The target is the RNA polymerase sigma factor 70 region 4 type 2 domain-containing protein from Peribacillus butanolivorans.

Target sequence: MVDWVESQACRQVVEENGIDIWTLKEDVSNLLCQLTQKQREILLLKVNGGLKEREIASILEINQATVKVNLFRARKQLKYALQMQAVA

Starting minibinder sequence: SMTADELLAQVEKNANQILEIMKNPKLSKAEQKKVASLIIANMRLFKQLTKLIGKGKVSDDEFDKLIKSMKKLKDITEAFKAKLKAQEAAAQ

Structure prediction before any mutation:
């Protein structure tokens, strides 16, 4: 979708900078969709809520080891996905 | 070259400038250009941070901040689009 670039002012900035501004915006949503539901839930509690791993474990009623594994896997998957986009 | 921490600080500074401009209910064309330029600047900074990830120079805490900043820029971009759409509709 390119709706926000339809403004003449925005179109000028996009053209002058020669940058594909569309890719990164869409990538955030696509990146998060690549995670399992559990991985995404735990990651977003960490990132948006600023919660410590122990607090996440308490909220979700799971052990802290499970939180740690899901954060590690979520970060690993997202790092891989970001690298694949950069290769393009 | 800039570290991950320095790049993330610049991303935050740019986002704060966008949010300050966005307090205006109607944006002038100059303000629209400034916001668009700051969004593009942050996308370039995210690309640089992605390169540092490949070099192993981004900590888990810095990576979490990057993801938070990417989500924040998405929200900012959606709010900006909505504001421009409303301004164009009102001008007709």
């Amino acid at each position: 979708m390119v709706d926000w670039v339809e403004s003449q002012a925005c179109r000028q900035v996009v053209e002058e900078n020669g940058i594909d501004i569309w890719t990164l915006k869409e990538d955030v949503s696509n990146l998060l969709c690549q995670l399992t539901q559990k991985q995404r839930e735990i990651l977003l509690l960490k990132v948006n809520g600023g919660l410590k791993e122990r607090e996440i474990a308490s909220i979700l009623e799971i052990n802290q080891a499970t939180v740690k594994v899901n954060l590690f896997r979520a970060r690993k998957q997202l790092k891989y996905a970001l690298q694949m986009q950069a290769v393009a | 070259s800039m570290t991950a921490d320095e790049l993330l600080a610049q991303v935050e500074k740019n986002a704060n400038q966008i949010l300050e401009i966005m307090k205006n209910p109607k944006l002038s064309k100059a303000e629209q250009k400034k916001v668009a330029s700051l969004i593009i600047a942050n996308m370039r900074l995210f690309k640089q941070l992605t390169k540092l990830i490949g070099k192993g120079k981004v900590s888990d805490d810095e990576f979490d901040k990057l993801i938070k900043s990417m989500k924040k820029l998405k929200d900012i971009t959606e709010a900006f689009k909505a504001k421009l759409k409303a301004q164009e509709a009102a001008a007709q």

All structures and effects described here come from computational prediction, not measurement, and real binding may differ.

The binder bearing K71Q is predicted to stick to the target better than the starting design. Lys71, in binder helix 3, lies against target Val28 and Leu44, whereas glutamine keeps only Val28. Among other adjustments, binder Asp64 gains a salt bridge to target Lys46. Removing a charge beside hydrophobic side chains may account for the benefit. K71Q is carried forward.

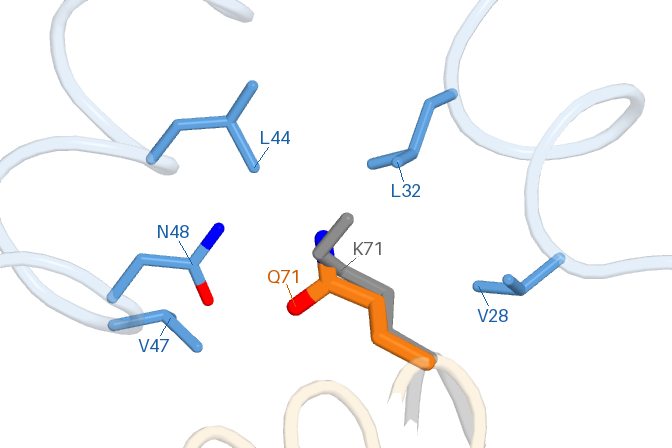
K71Q is shown with target Val28, Leu32, Leu44 and Asn48, with the old side chain gray, the new one orange and target residues blue. These views use one predicted model apiece and draw its polar contacts as dashes; a bond that most other predictions lack is treated as absent in the text.

For K29D/A36V/S37R, all in binder helix 2, the predicted effect on binding is favorable. Asp29 and Arg37 settle against target Ala9 and Val13, respectively, which their predecessors only graze. Val36 keeps alanine's contacts with target Cys10 and Val13 and trades Trp4 for Ile21. Closer packing is a plausible cause, though no single mutation can be credited. All three are kept.

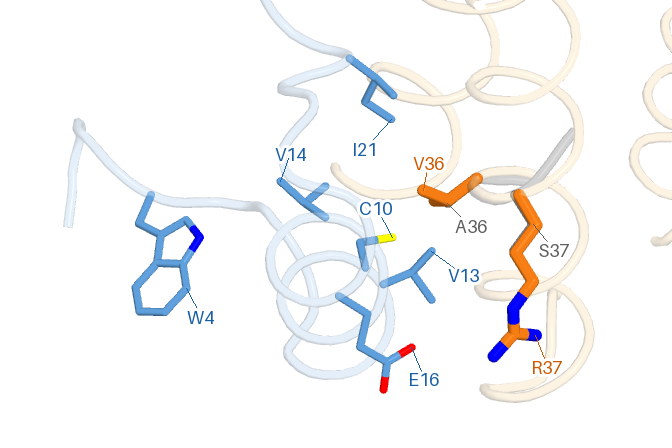
A36V and S37R are shown with target Trp4, Cys10, Val13 and Ile21.

The K81P mutant is expected to bind about as strongly as the best design so far. In helix 3, Lys81 touches target Trp22, while proline touches Trp4 instead. Proline usually strains a helix, but no net cost appears here. Lys81 stays.

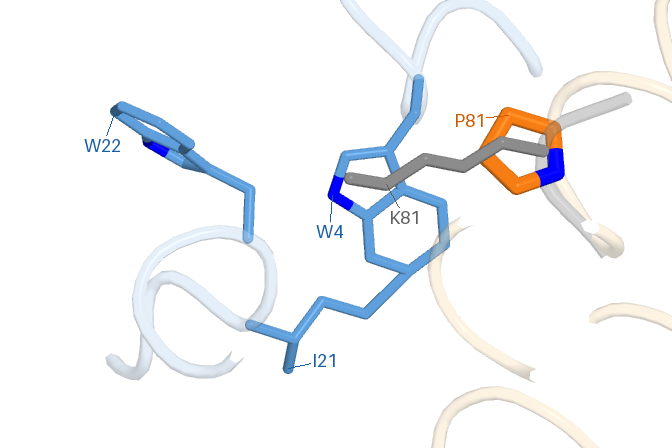
K81P is shown with target Trp4 and Trp22.

What D64I does, in the model, is sharply reduce binding. Asp64, in helix 3, touches target Val47 and forms a salt bridge with Arg75. Isoleucine rests against both, and against target Lys46, but cannot pair with a charge. This basic patch seems to need an acidic partner more than added hydrophobic surface, and Asp64 is retained.

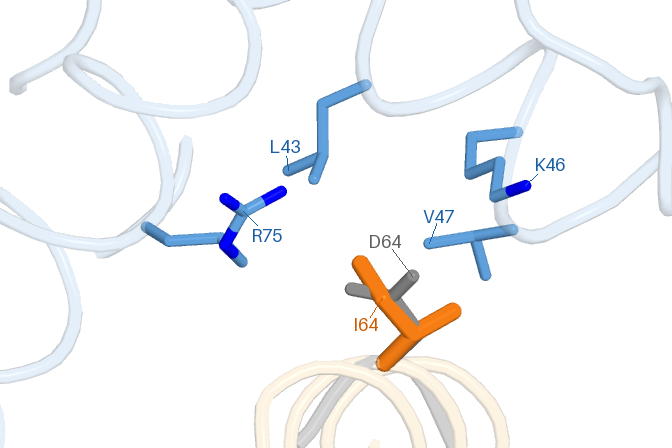
D64I is shown with target Lys46, Val47 and Arg75.

A binder carrying I53Y is predicted to fall far short of the best design so far. Both side chains at this helix 2 position lean on target Lys79, but with tyrosine, binder Thr50 loses touch with target Gln83. That small change hardly explains so large a loss, although the ring may be too bulky for the site. The mutation is dropped.

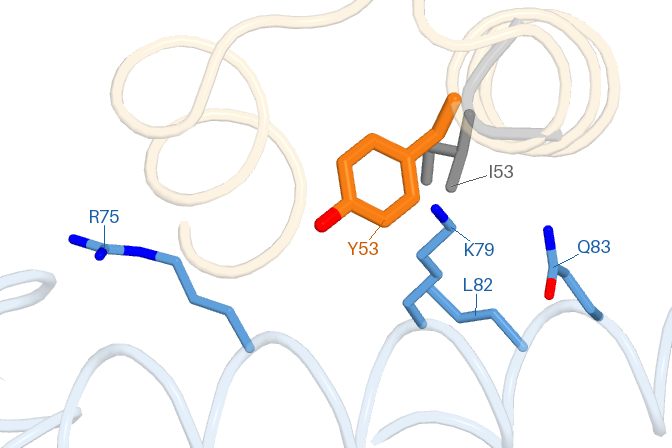
I53Y is shown with target Lys79 and Gln83.

In terms of predicted binding, K33M/I53H/K68Y is a large step backward. In helix 2, Met33 loses lysine's hydrogen bond to target Gln12, while His53 still meets target Lys79. In helix 3, Tyr68 keeps target Val47 and adds Leu43, Leu44 and a hydrogen bond to Asn48. The binder shifts, and its Gln32 loses a hydrogen bond to target Ser7. A ring at position 53 is again a suspect, but the three effects cannot be separated. None is kept.

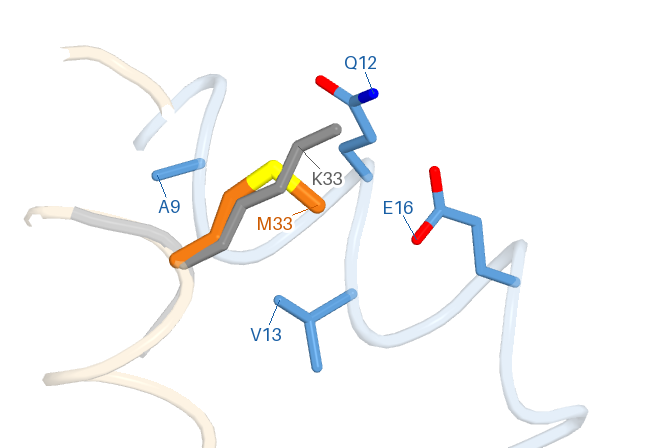
K33M is shown with target Ala9, Gln12 and Val13, with the old binder laid onto the new pose.

With K74A, the binder is expected to hold the target better than the best design so far. Lys74, in helix 3, contacts target Lys25 and Val28, and alanine adds Leu24. Binder Asp75 also gains a salt bridge to target Lys25, and binder Gln71 reaches target Leu32. Trimming the lysine probably eases crowding and repulsion between like charges. K74A is carried forward.

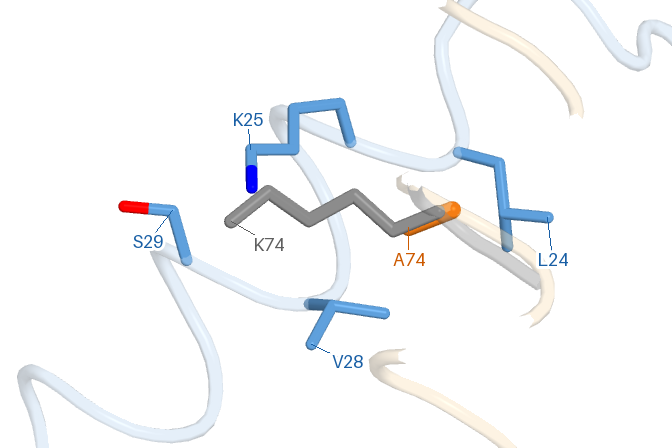
K74A is shown with target Leu24, Lys25 and Val28.

For E78T, the computed verdict on binding is neutral. Glu78, in helix 3, lies against target Lys25, which the shorter threonine scarcely reaches. The contact seems dispensable, perhaps because binder Asp75 already pairs with that lysine. Glu78 stays.

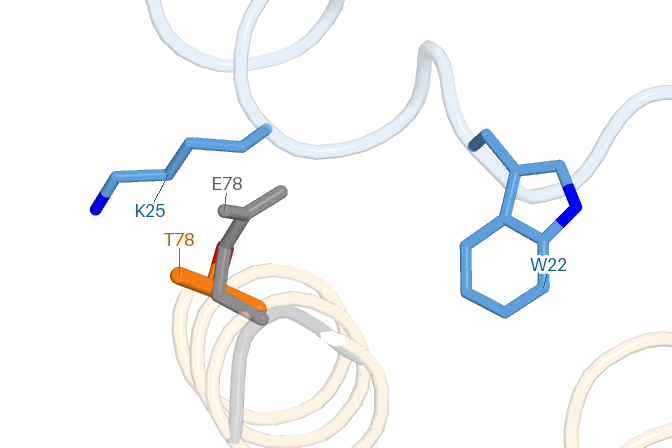
E78T is shown with target Trp22 and Lys25.

The Q71M mutant is predicted to bind about as strongly as the best design so far. By now Gln71 touches target Leu32 and hydrogen-bonds to Asn48. Methionine keeps the first contact and exchanges the hydrogen bond for packing against target Leu44, apparently an even trade. Gln71 is retained.

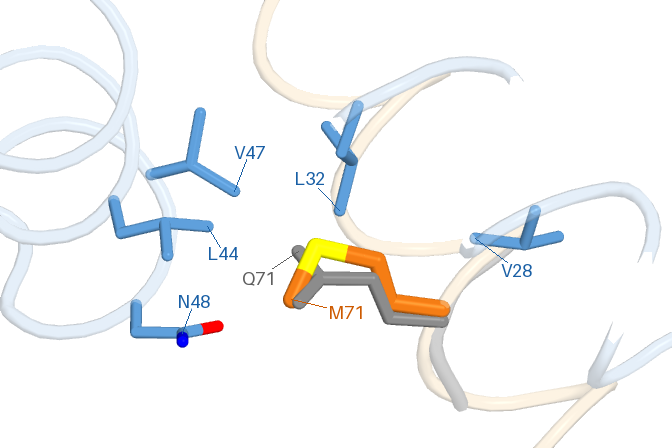
Q71M is shown with target Leu32, Leu44 and Asn48.

The modelled effect of R44H/L73W/A74Q is to reduce binding. In helix 2, His44 gives up arginine's hydrogen bond to target Asn17 and its contact with Ile19. In helix 3, residue 73 moves from target Leu24 to Glu26, and Gln74 leaves target Leu24 and Lys25 to form hydrogen bonds along Asp27 to Ser29. Binder Asp75 loses its salt bridge and binder Gln71 its hydrogen bond. The new bonds apparently fail to repay these losses, though no one mutation can be blamed. All three are discarded.

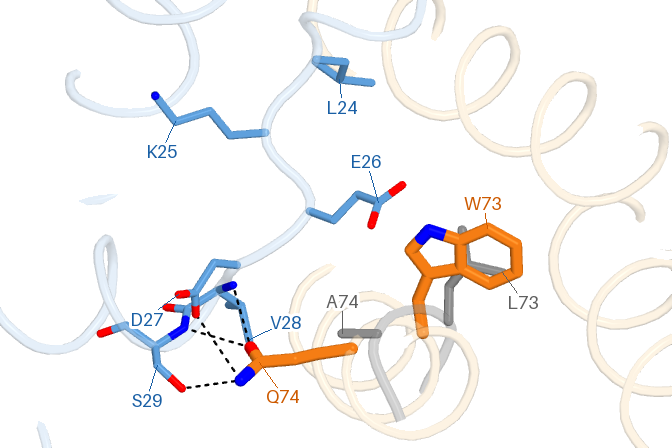
A74Q and L73W are shown with target residues Leu24 through Ser29.

The binder bearing T50I is expected to stick about as well as the best design so far. Threonine and isoleucine at this helix 2 position both meet target Leu82 and Gln83, suggesting that the hydroxyl matters little. Thr50 stays.

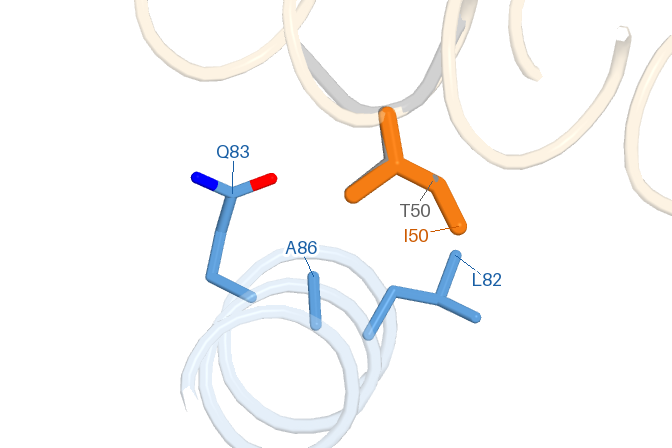
T50I is shown with target Leu82 and Gln83.

For V36M, the binding prediction is neutral. Methionine preserves valine's contacts with target Cys10, Val13 and Ile21 and extends to Trp22, while binder Arg37 gains a salt bridge to target Glu16. Why these additions bring no benefit is unclear. Val36 is retained.

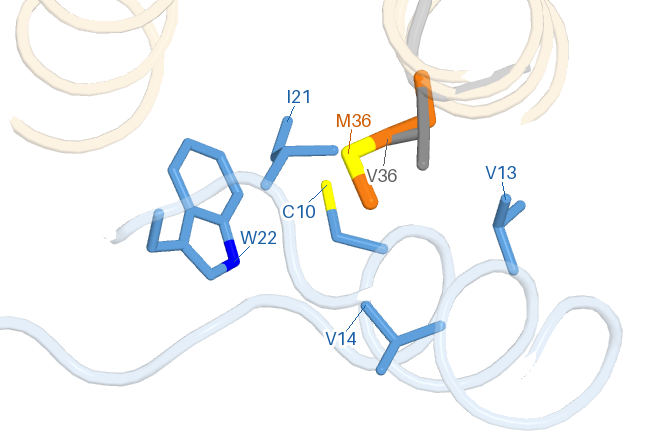
V36M is shown with target Cys10, Val13, Ile21 and Trp22.

The F63L mutant is computed to bind about as tightly as the best design so far. Phe63, in helix 3, spans target Arg75, Leu78, Lys79 and Leu82. The smaller side chain loses both target leucines, but binder Met70 picks up target Leu31, which may compensate. Phe63 stays.

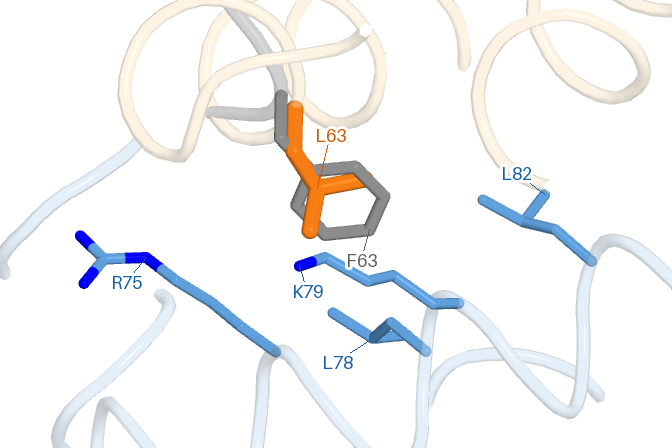
F63L is shown with target Arg75, Leu78, Lys79 and Leu82.

I39F essentially leaves predicted binding as it was. Either side chain at this helix 2 position rests on target Ile21, so the ring finds no new partner, and the gains and losses elsewhere appear to cancel. The mutation is not adopted.

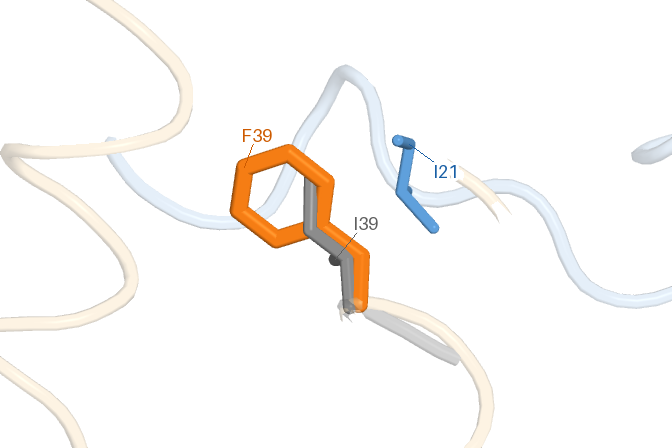
I39F is shown with target Ile21.

A binder carrying F63L/K68E/A74G, all in helix 3, roughly matches the best design so far in modelled binding. Leu63 again loses target Leu78 and Leu82, Glu68 touches target Val47 as lysine does, and Gly74 loses target Val28 and only brushes Leu24 and Lys25. Charge reversal at 68 may be tolerated because the lysine makes no salt bridge to the target. The design is left unchanged.

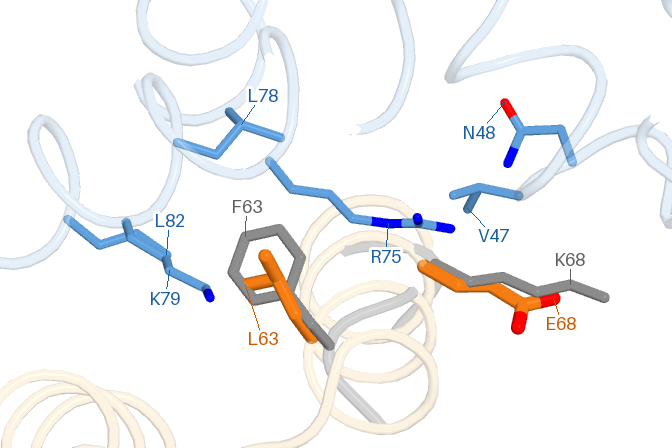
F63L and K68E are shown with target Val47, Arg75, Leu78, Lys79 and Leu82.

In terms of expected binding, K33S/V36R/A74G is neither a gain nor a loss. Ser33 gives up lysine's contacts with target Ala9, Gln12 and Val13. Arg36 loses valine's packing and merely skims target Ile21, and Gly74 again makes little contact. The binder repositions, and its Leu84 meets target Trp22. The contacts do not explain why so much can be lost without cost. These mutations are set aside.

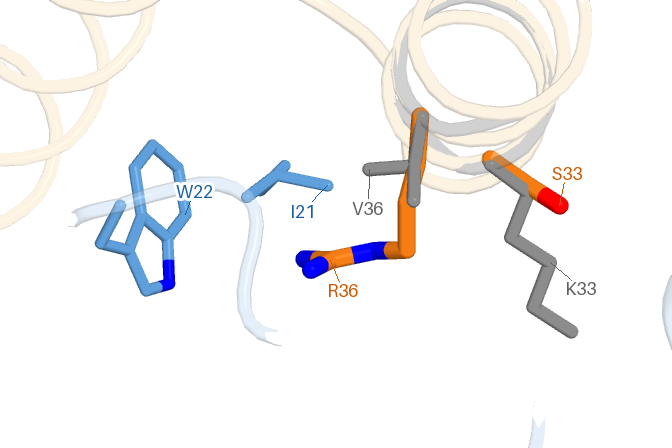
V36R and K33S are shown with target Ile21 and Trp22, with the old binder laid onto the new pose.

With I39Q/I53T/L73W, the binder is predicted to hold on about as well as the best design so far. The three positions keep their respective target partners, Ile21, Lys79 and Leu24. Elsewhere, some packing on target Ile19 and Ile21 is lost, while hydrogen bonds to Trp22 and Gln83 appear. Tolerance of Thr53 fits the idea that this position suits a compact side chain. None of the three is kept.

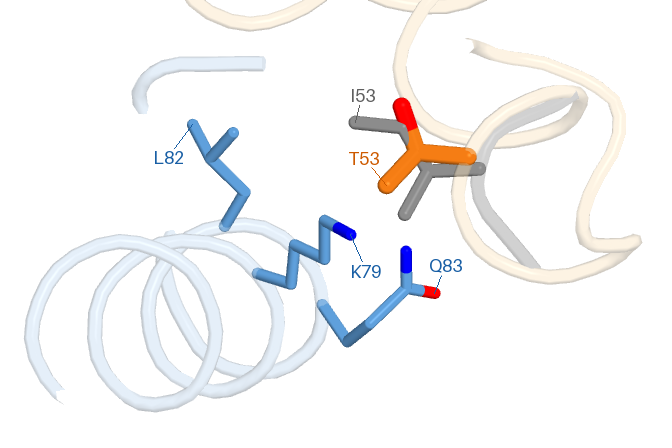
I53T is shown with target Lys79, Leu82 and Gln83.

For T50Y, the modelled effect on binding is neutral. Tyrosine keeps threonine's contact with target Leu82 and reaches Gln85 and Ala86 in place of Gln83. There seems to be room for a ring near the end of this target helix, but no reward. Thr50 stays.

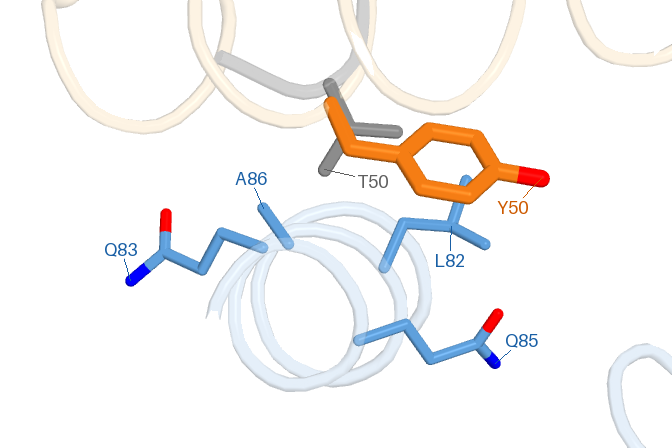
T50Y is shown with target Leu82, Gln83, Gln85 and Ala86.

The best design overall carries K29D/A36V/S37R/K71Q/K74A. It is predicted to bind far better than the starting design, and its interface is modelled with confidence.

Final sequence: SMTADELLAQVEKNANQILEIMKNPKLSDAEQKKVVRLIIANMRLFKQLTKLIGKGKVSDDEFDKLIKSMQKLADITEAFKAKLKAQEAAAQ

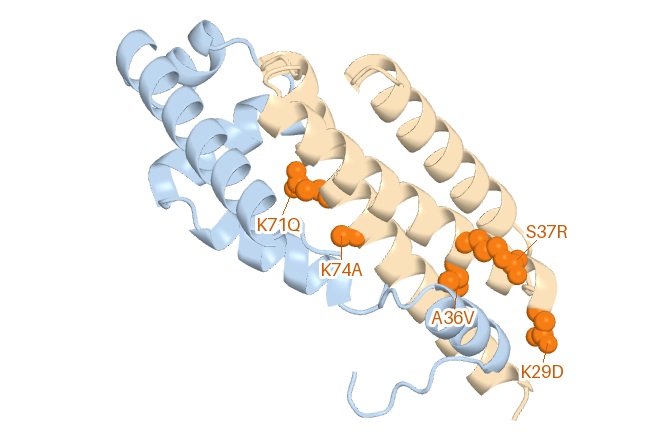
The final complex is shown with the target pale blue, the binder pale orange and the side chains that differ from the start as orange spheres.

Against this target, the predictions favor a binder that combines hydrophobic packing from helices 2 and 3 with well-placed acidic residues. On helix 2, Val36, Ile39, Ile40 and Met43 cover target Cys10, Val13, Ile19 and Ile21, flanked by hydrogen bonds from binder Gln32, Lys33 and Arg44. On helix 3, Phe63, Ile67 and Met70 cover target Val28, Val47, Leu78 and Leu82, and the far end of the helix meets target Trp4 and Trp22. Binder Asp60, Asp64 and Asp75 supply salt bridges to the target's basic Arg75, Lys79 and Lys25. Many of these roles are inferred from the structure alone.

The single mutants argue most clearly for an acidic residue at binder position 64, a compact one such as isoleucine at 53, an uncharged one at 71 and a small one at 74. Binder Asp29, Val36 and Arg37 are favored as a group, while positions 36, 39, 50, 63, 78 and 81 each tolerate some variation. The predictions advise against a hydrophobic replacement for Asp64, an aromatic ring at 53 and lysine at 71 or 74, and they give no reason to enlarge a side chain merely to add contacts.